# Editing a nanobody against an integron cassette protein

The target is a bacterial integron cassette protein: MNSKKPGASISPVEVVQIFGDGLQIRTHQGEFFLSYDDFPWFLDAPVGALRNVEEPAPGHFHWPELDVDLTDEMLAHPERFPLKSRL

The starting nanobody, numbered sequentially along its chain: QVQLVESGGGLVQAGGSLRLSCAASGSISRIDIMGWYRQAPGKERELVAAITRRGYTKYADSVKGRFTISRDNAKNTVYLQMNSLKPEDTAVYYCNFLALVTRRGKPDYDDYWGKGTPVTVSS

This is the structural model for those sequences.
């Protein structure tokens, strides 16, 4: 009867792999490659900081050691957000 | 509204130093990333340095060991100390702030750019 626990029990987000040009993460919506060109905050970050990702609300991702907050939409469509404004 | 004001640019001889600063005028939400970019004539704008609110920094390879970024969160101000300047550092330098806001209950970022401050390094 108590198998449903709203909002607390599952954290599906994880960093699958870290490459020289970005990091791959997995969420409920699939896998996303976060290039350092589109997400420059991750350049030169320690591997432990990159791997330490949380999902404080559904579709809401937070890297506590980097103070980065991203959404599903930002992961899927970085071209629509300031994160890609380079260069 | 909010405007970023750069200062500290100018003409300097090779081997010299400059200190750039950039501050927000007006009310701005929490600034998560402060950065410096530069653009030389005929070249693409490139990241020079960025600093997070927690103090993590990153630098372009071409400036590591010569440039130091820092921030004053109470004054919403970012600095770039540029030492051992070379003629190839000649460019217009732009500051950039990424401010965290909440839109429809979710995080978003407002992207602010300065107008740029010219730096010329003569040989």
């Amino acid at each position: 009867m108590n198998s449903k626990k709203p909002g607390a029990s599952i954290s599906p987000v994880e960093v699958v792999q870290i490459f020289g040009d970005g990091l791959q993460i997995r969420t409920h919506q699939g896998e996303f490659f976060l290039s350092y060109d589109d997400f420059p905050w991750f350049l030169d970050a320690p591997v432990g900081a990159l791997r330490n990702v949380e999902e404080p609300a559904p579709g809401h991702f937070h890297w506590p050691e980097l103070d980065v907050d991203l959404t599903d939409e930002m992961l899927a469509h970085p071209e629509r957000f300031p994160l890609k404004s380079r260069l | 509204q909010v405007q970023l004001v750069e200062s500290g640019g100018g003409l300097v001889q090779a081997g010299g130093s400059l200190r750039l600063s950039c501050a927000a005028s007006g009310s701005i939400s929490r600034i998560d990333i402060m950065g410096w970019y530069r653009q030389a004539p005929g070249k693409e704008r490139e990241l020079v340095a960025a600093i997070t609110r927690r103090g993590y920094t990153k630098y372009a390879d071409s400036v590591k060991g010569r440039f130091t970024i820092s921030r004053d969160n109470a004054k919403n101000t970012v600095y770039l100390q540029m030492n051992s300047l070379k003629p190839e550092d000649t460019a217009v330098y732009y500051c950039n702030f990424l401010a965290l806001v909440t839109r429809r209950g979710k995080p978003d970022y407002d992207d602010y750019w300065g107008k740029g401050t010219p730096v010329t390094v003569s040989s």

Every structure and binding outcome here is computed rather than measured.

## 1. Leu100Gln

Q: The binder's Leu100, in CDR3, only grazes the target's Asp69. What does Leu100Gln do?

A: The mutant is predicted to bind more tightly and becomes the best design so far. Gln100 hydrogen-bonds to Asp69, and an amide probably suits that carboxylate better than a hydrocarbon does. The binder's Arg54 also gains a hydrogen bond to the target's Pro64 backbone.

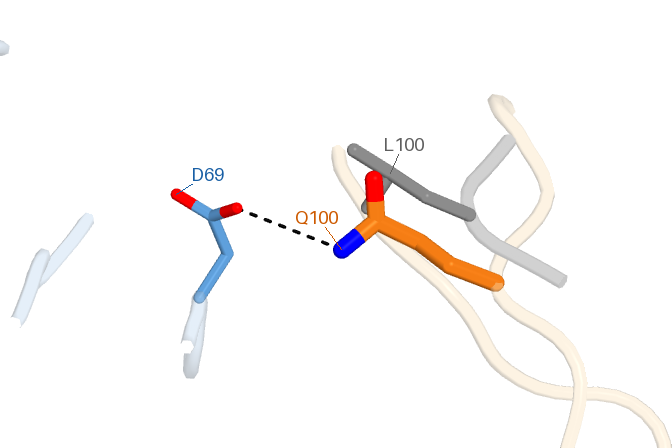
Leu100Gln beside Asp69, with the old side chain gray, the new one orange and target residues blue. Each close-up shows one of several predicted models, with close polar atoms joined by dashes; only those that persist from model to model count as bonds in the text.

## 2. Tyr56Ala and Tyr109Phe

Q: In CDR2, Tyr56 rests on the target's Ala45, Pro46 and Leu66. In CDR3, Tyr109 lies against the target's Trp41 and Met74 and hydrogen-bonds to its Asp69 backbone. How do Tyr56Ala and Tyr109Phe fare together?

A: The calculation favors the pair, and both are kept. The binder shifts, bringing Ala56 against the target's Leu43 and Asp44. Phe109 retains the packing without the hydrogen bond, and Arg54 loses its bond to Pro64. The new fit may explain the gain, but neither edit can be credited alone.

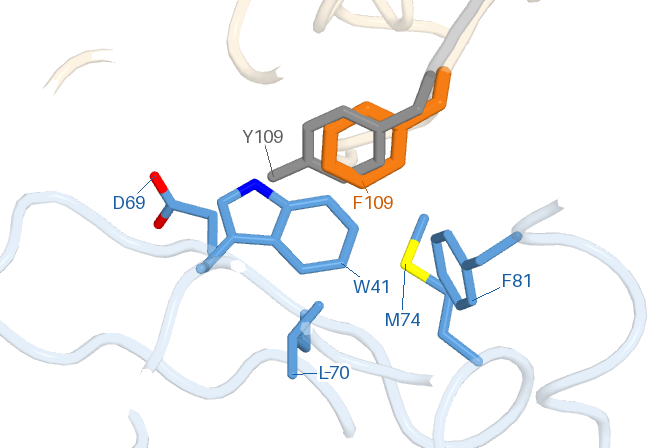
Tyr109Phe among the target's Trp41, Asp69 and Met74.

## 3. Arg30Lys

Q: Arg30, in CDR1, forms a salt bridge with the target's Asp67 and hydrogen-bonds to its backbone. What happens with Arg30Lys?

A: Predicted binding is weaker, so arginine stays. Lys30 keeps both interactions and adds a salt bridge to the target's Asp69, while the binder shifts and picks up contacts with the target's Arg86. These contacts do not explain the loss.

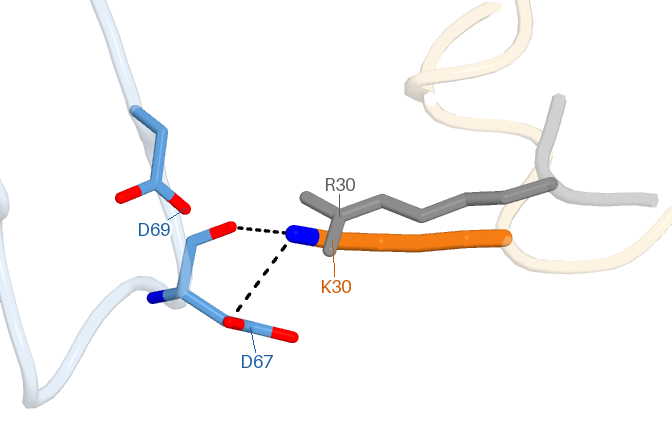
Arg30Lys near the target's Asp67 and Asp69.

## 4. Arg30Trp

Q: Arg30Trp puts an aromatic ring where arginine pairs with the target's Asp67. What follows?

A: The mutant is strongly disfavored by the calculation and is dropped. No reliable bound arrangement emerges, plausibly because tryptophan cannot form the salt bridge.

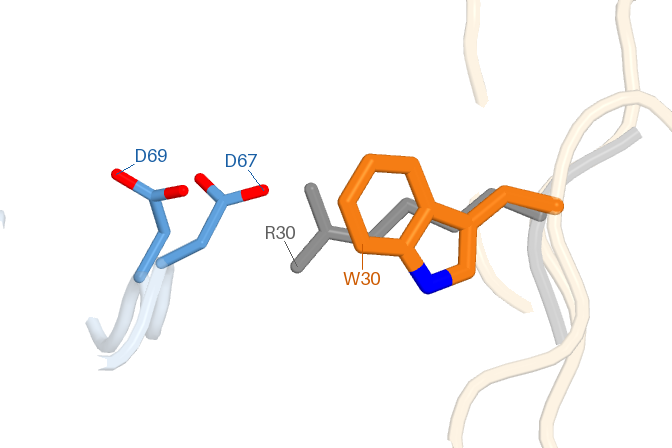
Arg30Trp, overlaid on the earlier design's pose, by the target's Asp67 and Asp69.

## 5. Asp108Leu and Phe109Trp

Q: In CDR3, Asp108 has no lasting target contact, while Phe109 sits on the target's Trp41 and Met74. What comes of Asp108Leu with Phe109Trp?

A: The pair is predicted to bind far worse and is discarded. Leu108 finds no steady partner, while Trp109 extends the packing to the target's Asp69 and Leu70. The larger ring or the lost charge could be responsible.

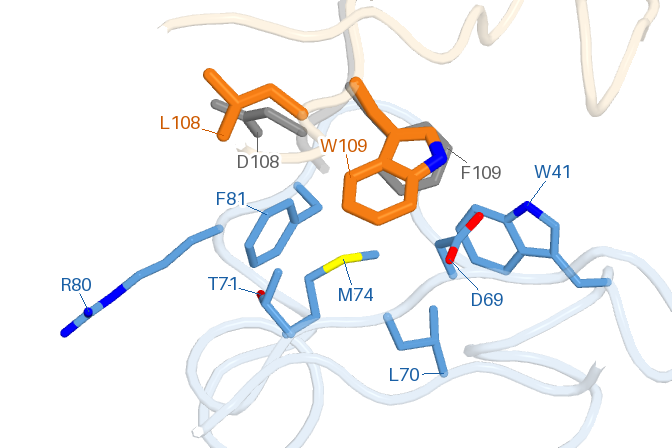
Phe109Trp and Asp108Leu near the target's Trp41, Asp69, Leu70 and Met74.

## 6. Arg30Leu

Q: How does Arg30Leu, a smaller hydrophobic replacement for the partner of the target's Asp67, fare?

A: It is predicted to bind much more weakly and is set aside. Again the binder's placement is uncertain, which points to lost charge more than to tryptophan's bulk.

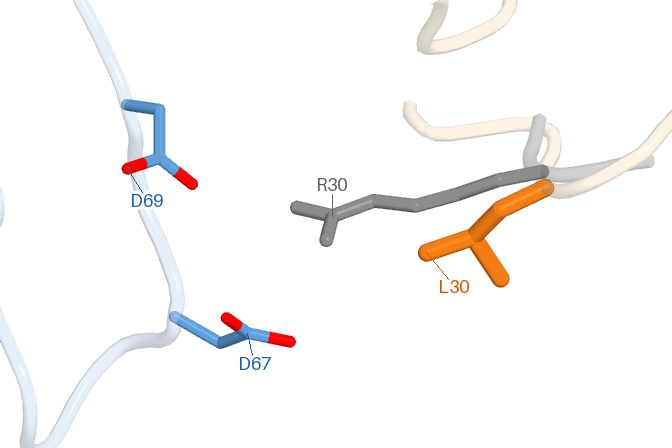
Arg30Leu, superimposed on the earlier design's pose, beside the target's Asp67 and Asp69.

## 7. Lys106Leu

Q: Lys106, in CDR3, just brushes the target's Pro58. What is the effect of Lys106Leu?

A: Predicted binding is about the same, and lysine remains. Leu106 settles on the target's His60, but the binder's Pro107 loses its packing on His60 and Thr71, so the changes may cancel.

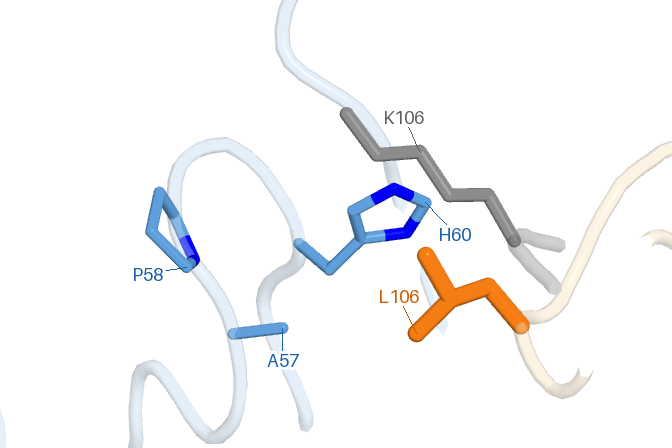
Lys106Leu near the target's Pro58 and His60.

## 8. Asp108Lys

Q: Asp108Lys reverses the charge of a binder residue with no stable target contact. Does that matter?

A: The calculation disfavors it, so aspartate stays. Lys108 has no stable partner either, leaving the loss unexplained by its contacts. Repulsion from the target's nearby Arg80 is one possibility.

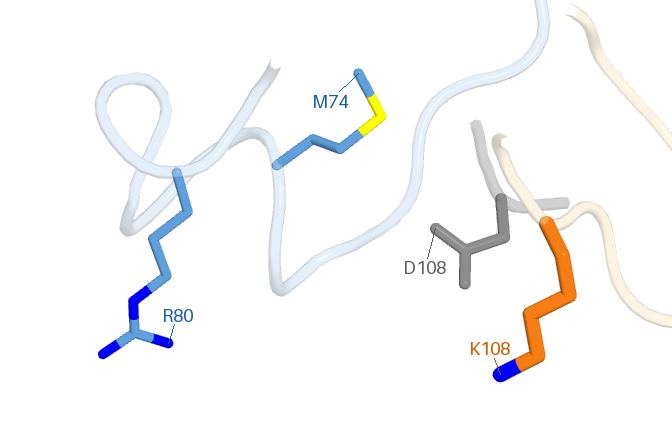
Asp108Lys with the target's Met74 and Arg80.

## 9. Pro107Phe

Q: Pro107, in CDR3, lies across the target's His60, Asp69 and Thr71. What does Pro107Phe change?

A: The mutant is predicted to bind about as well and is not adopted. Phe107 covers the same residues, suggesting that this strand surface accepts a larger ring without rewarding it.

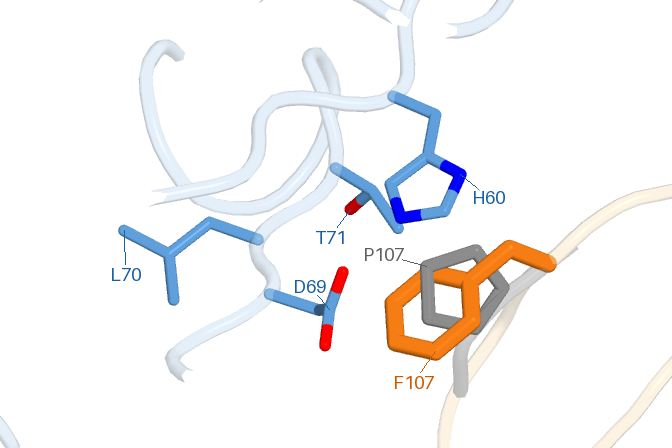
Pro107Phe against the target's His60, Asp69 and Thr71.

## 10. Gly35Leu

Q: Gly35, in CDR1, makes no consistent contact with the target. What happens when Gly35Leu adds a side chain?

A: Predicted binding hardly moves, and glycine is retained. Leu35 only skims the target's Leu83, probably burying too little surface to matter.

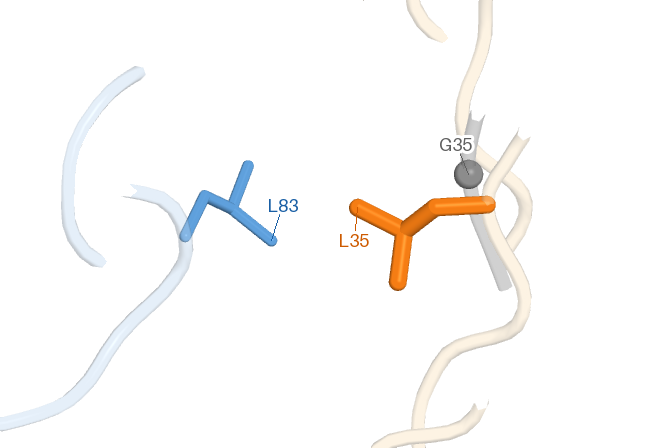
Gly35Leu near the target's Leu83.

## 11. Ala56Met

Q: The binder's Ala56 nestles against the target's Leu43 and Asp44. How does Ala56Met do?

A: This mutant is predicted to bind far more weakly, so alanine stays. Met56 touches Asp44 but loses Leu43. In the present pose, a long side chain may not fit against this target loop.

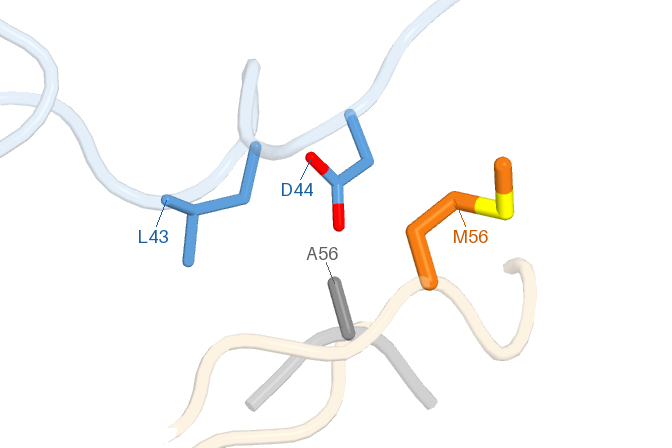
Ala56Met beside the target's Leu43 and Asp44.

## 12. Arg30Ile

Q: What results when Arg30Ile places a branched hydrocarbon at the position that pairs with the target's Asp67?

A: The calculation heavily disfavors it, and it is dropped. As with tryptophan and leucine, no dependable pose appears. Only the positively charged residues tried here give one, suggesting that the salt bridge helps anchor the binder.

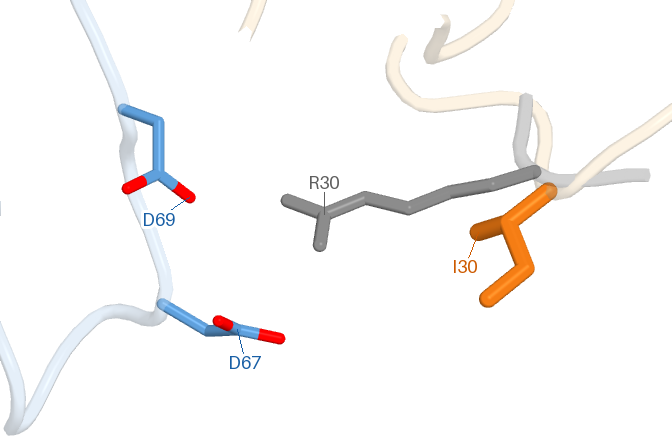
Arg30Ile, placed on the earlier design's pose, near the target's Asp67 and Asp69.

## 13. Ala56Arg and Pro107Leu

Q: The binder's Ala56 meets the target's Leu43 and Asp44, and its Pro107 covers the target's His60, Asp69 and Thr71. What do Ala56Arg and Pro107Leu do together?

A: The mutant is predicted to bind much worse, and neither edit is kept. Leu107 preserves proline's contacts, while Arg56 hydrogen-bonds to the target's Leu43 backbone and leans on its Ala45. The binder shifts, pulling its Asp32 off the target's Trp41 and close to the like-charged Asp69, and its Ile33 off the target's Pro40. Earlier mutants make bulk at position 56 the likelier cause, though this pair cannot settle it.

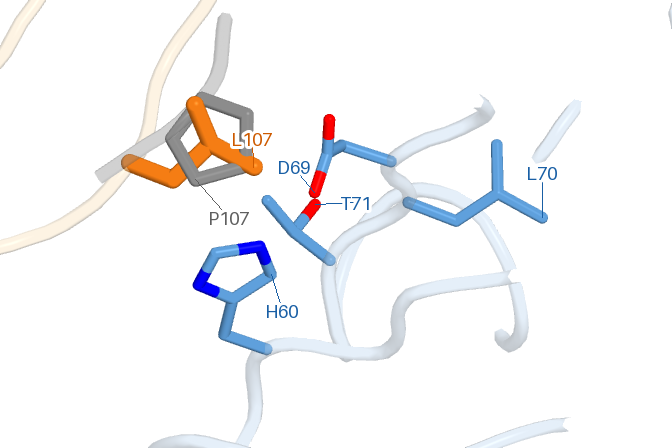
Pro107Leu over the target's His60, Asp69 and Thr71.

## 14. Ala50Leu

Q: Ala50, in CDR2, scarcely reaches the target's Leu83. What does Ala50Leu bring?

A: The mutant is predicted to bind better and becomes the best design so far. Leu50 packs against the target's helical Pro40, probably filling nonpolar space that alanine leaves empty.

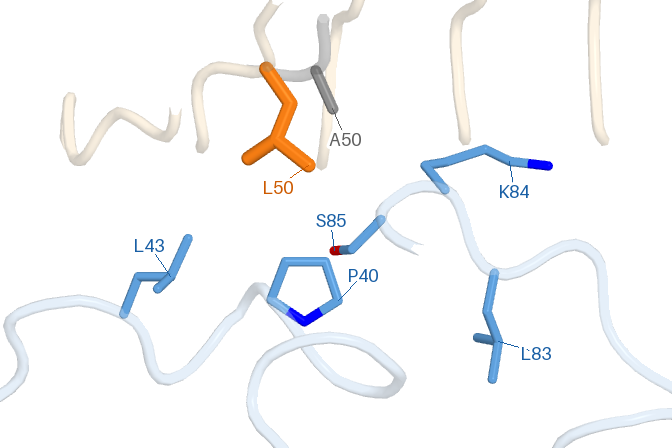
Ala50Leu among the target's Pro40, Leu43 and Leu83.

## 15. Ala56Gly

Q: Ala56Gly removes the binder methyl group that rests on the target's Leu43 and Asp44. What is the result?

A: The calculation finds little difference, and alanine stays. Gly56 touches both only lightly, but the binder's Thr57 gains a backbone hydrogen bond to Asp44 and its Thr52 meets the target's Trp41, perhaps compensating.

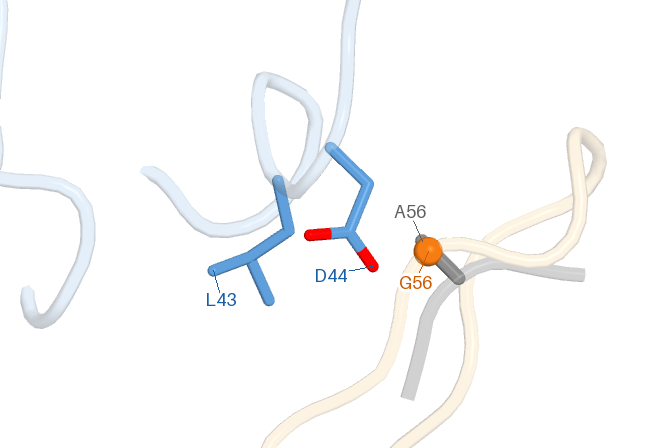
Ala56Gly next to the target's Leu43 and Asp44.

## 16. Arg54Tyr and Asn96Phe

Q: Arg54, in CDR2, hydrogen-bonds to the target's Trp41 and Leu43 backbone and lies against its Ala45 and Leu66. Asn96, in CDR3, has no regular target partner. How do Arg54Tyr and Asn96Phe fare?

A: Together they are predicted to bind more weakly and are not kept. Tyr54 maintains the hydrogen bonds but loses the packing, while Phe96 reaches the target's Leu83. The lost packing may matter, but the edits' effects cannot be separated.

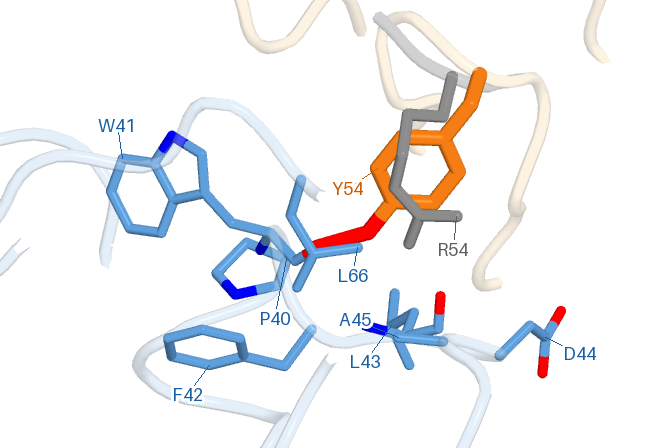
Arg54Tyr near the target's Trp41, Leu43, Ala45 and Leu66.

## What this target wants

The best design overall carries Ala50Leu, Tyr56Ala, Leu100Gln and Tyr109Phe. It is predicted to bind far better than the start, with moderate confidence in the modelled interface.

Its sequence is: QVQLVESGGGLVQAGGSLRLSCAASGSISRIDIMGWYRQAPGKERELVALITRRGATKYADSVKGRFTISRDNAKNTVYLQMNSLKPEDTAVYYCNFLAQVTRRGKPDFDDYWGKGTPVTVSS

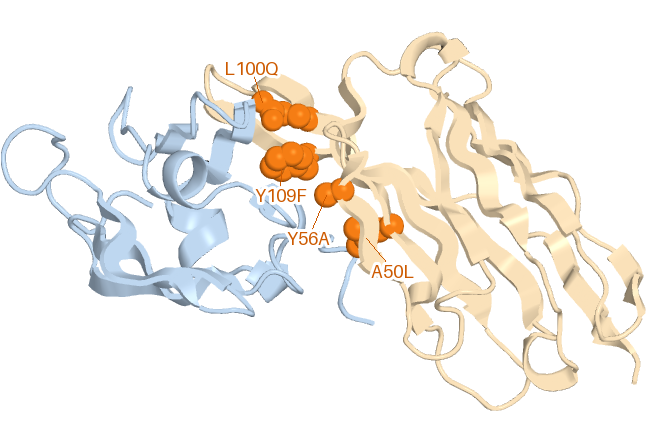
The final complex, with the target pale blue, the binder pale orange and the changed side chains as orange spheres.

At the target's acidic Asp67 and Asp69, the predictions favor arginine at binder position 30 and a hydrogen-bonding glutamine at 100. The binder's Arg53 and Lys58 add modelled salt bridges to the target's Asp67 and Asp37. Over the target's Pro40, Trp41 and Met74, the favored design places nonpolar side chains: Ile33, Leu50, Leu98 and Phe109. Binder position 56 does best with alanine or glycine, while 35, 106 and 107 tolerate the hydrophobic replacements tried singly.

The predictions argue against hydrophobic residues at binder position 30, long side chains at 56 and lysine at 108. Arg54 and Phe109 are worth keeping, though their replacements come only in pairs. Added contacts alone do not ensure tighter predicted binding.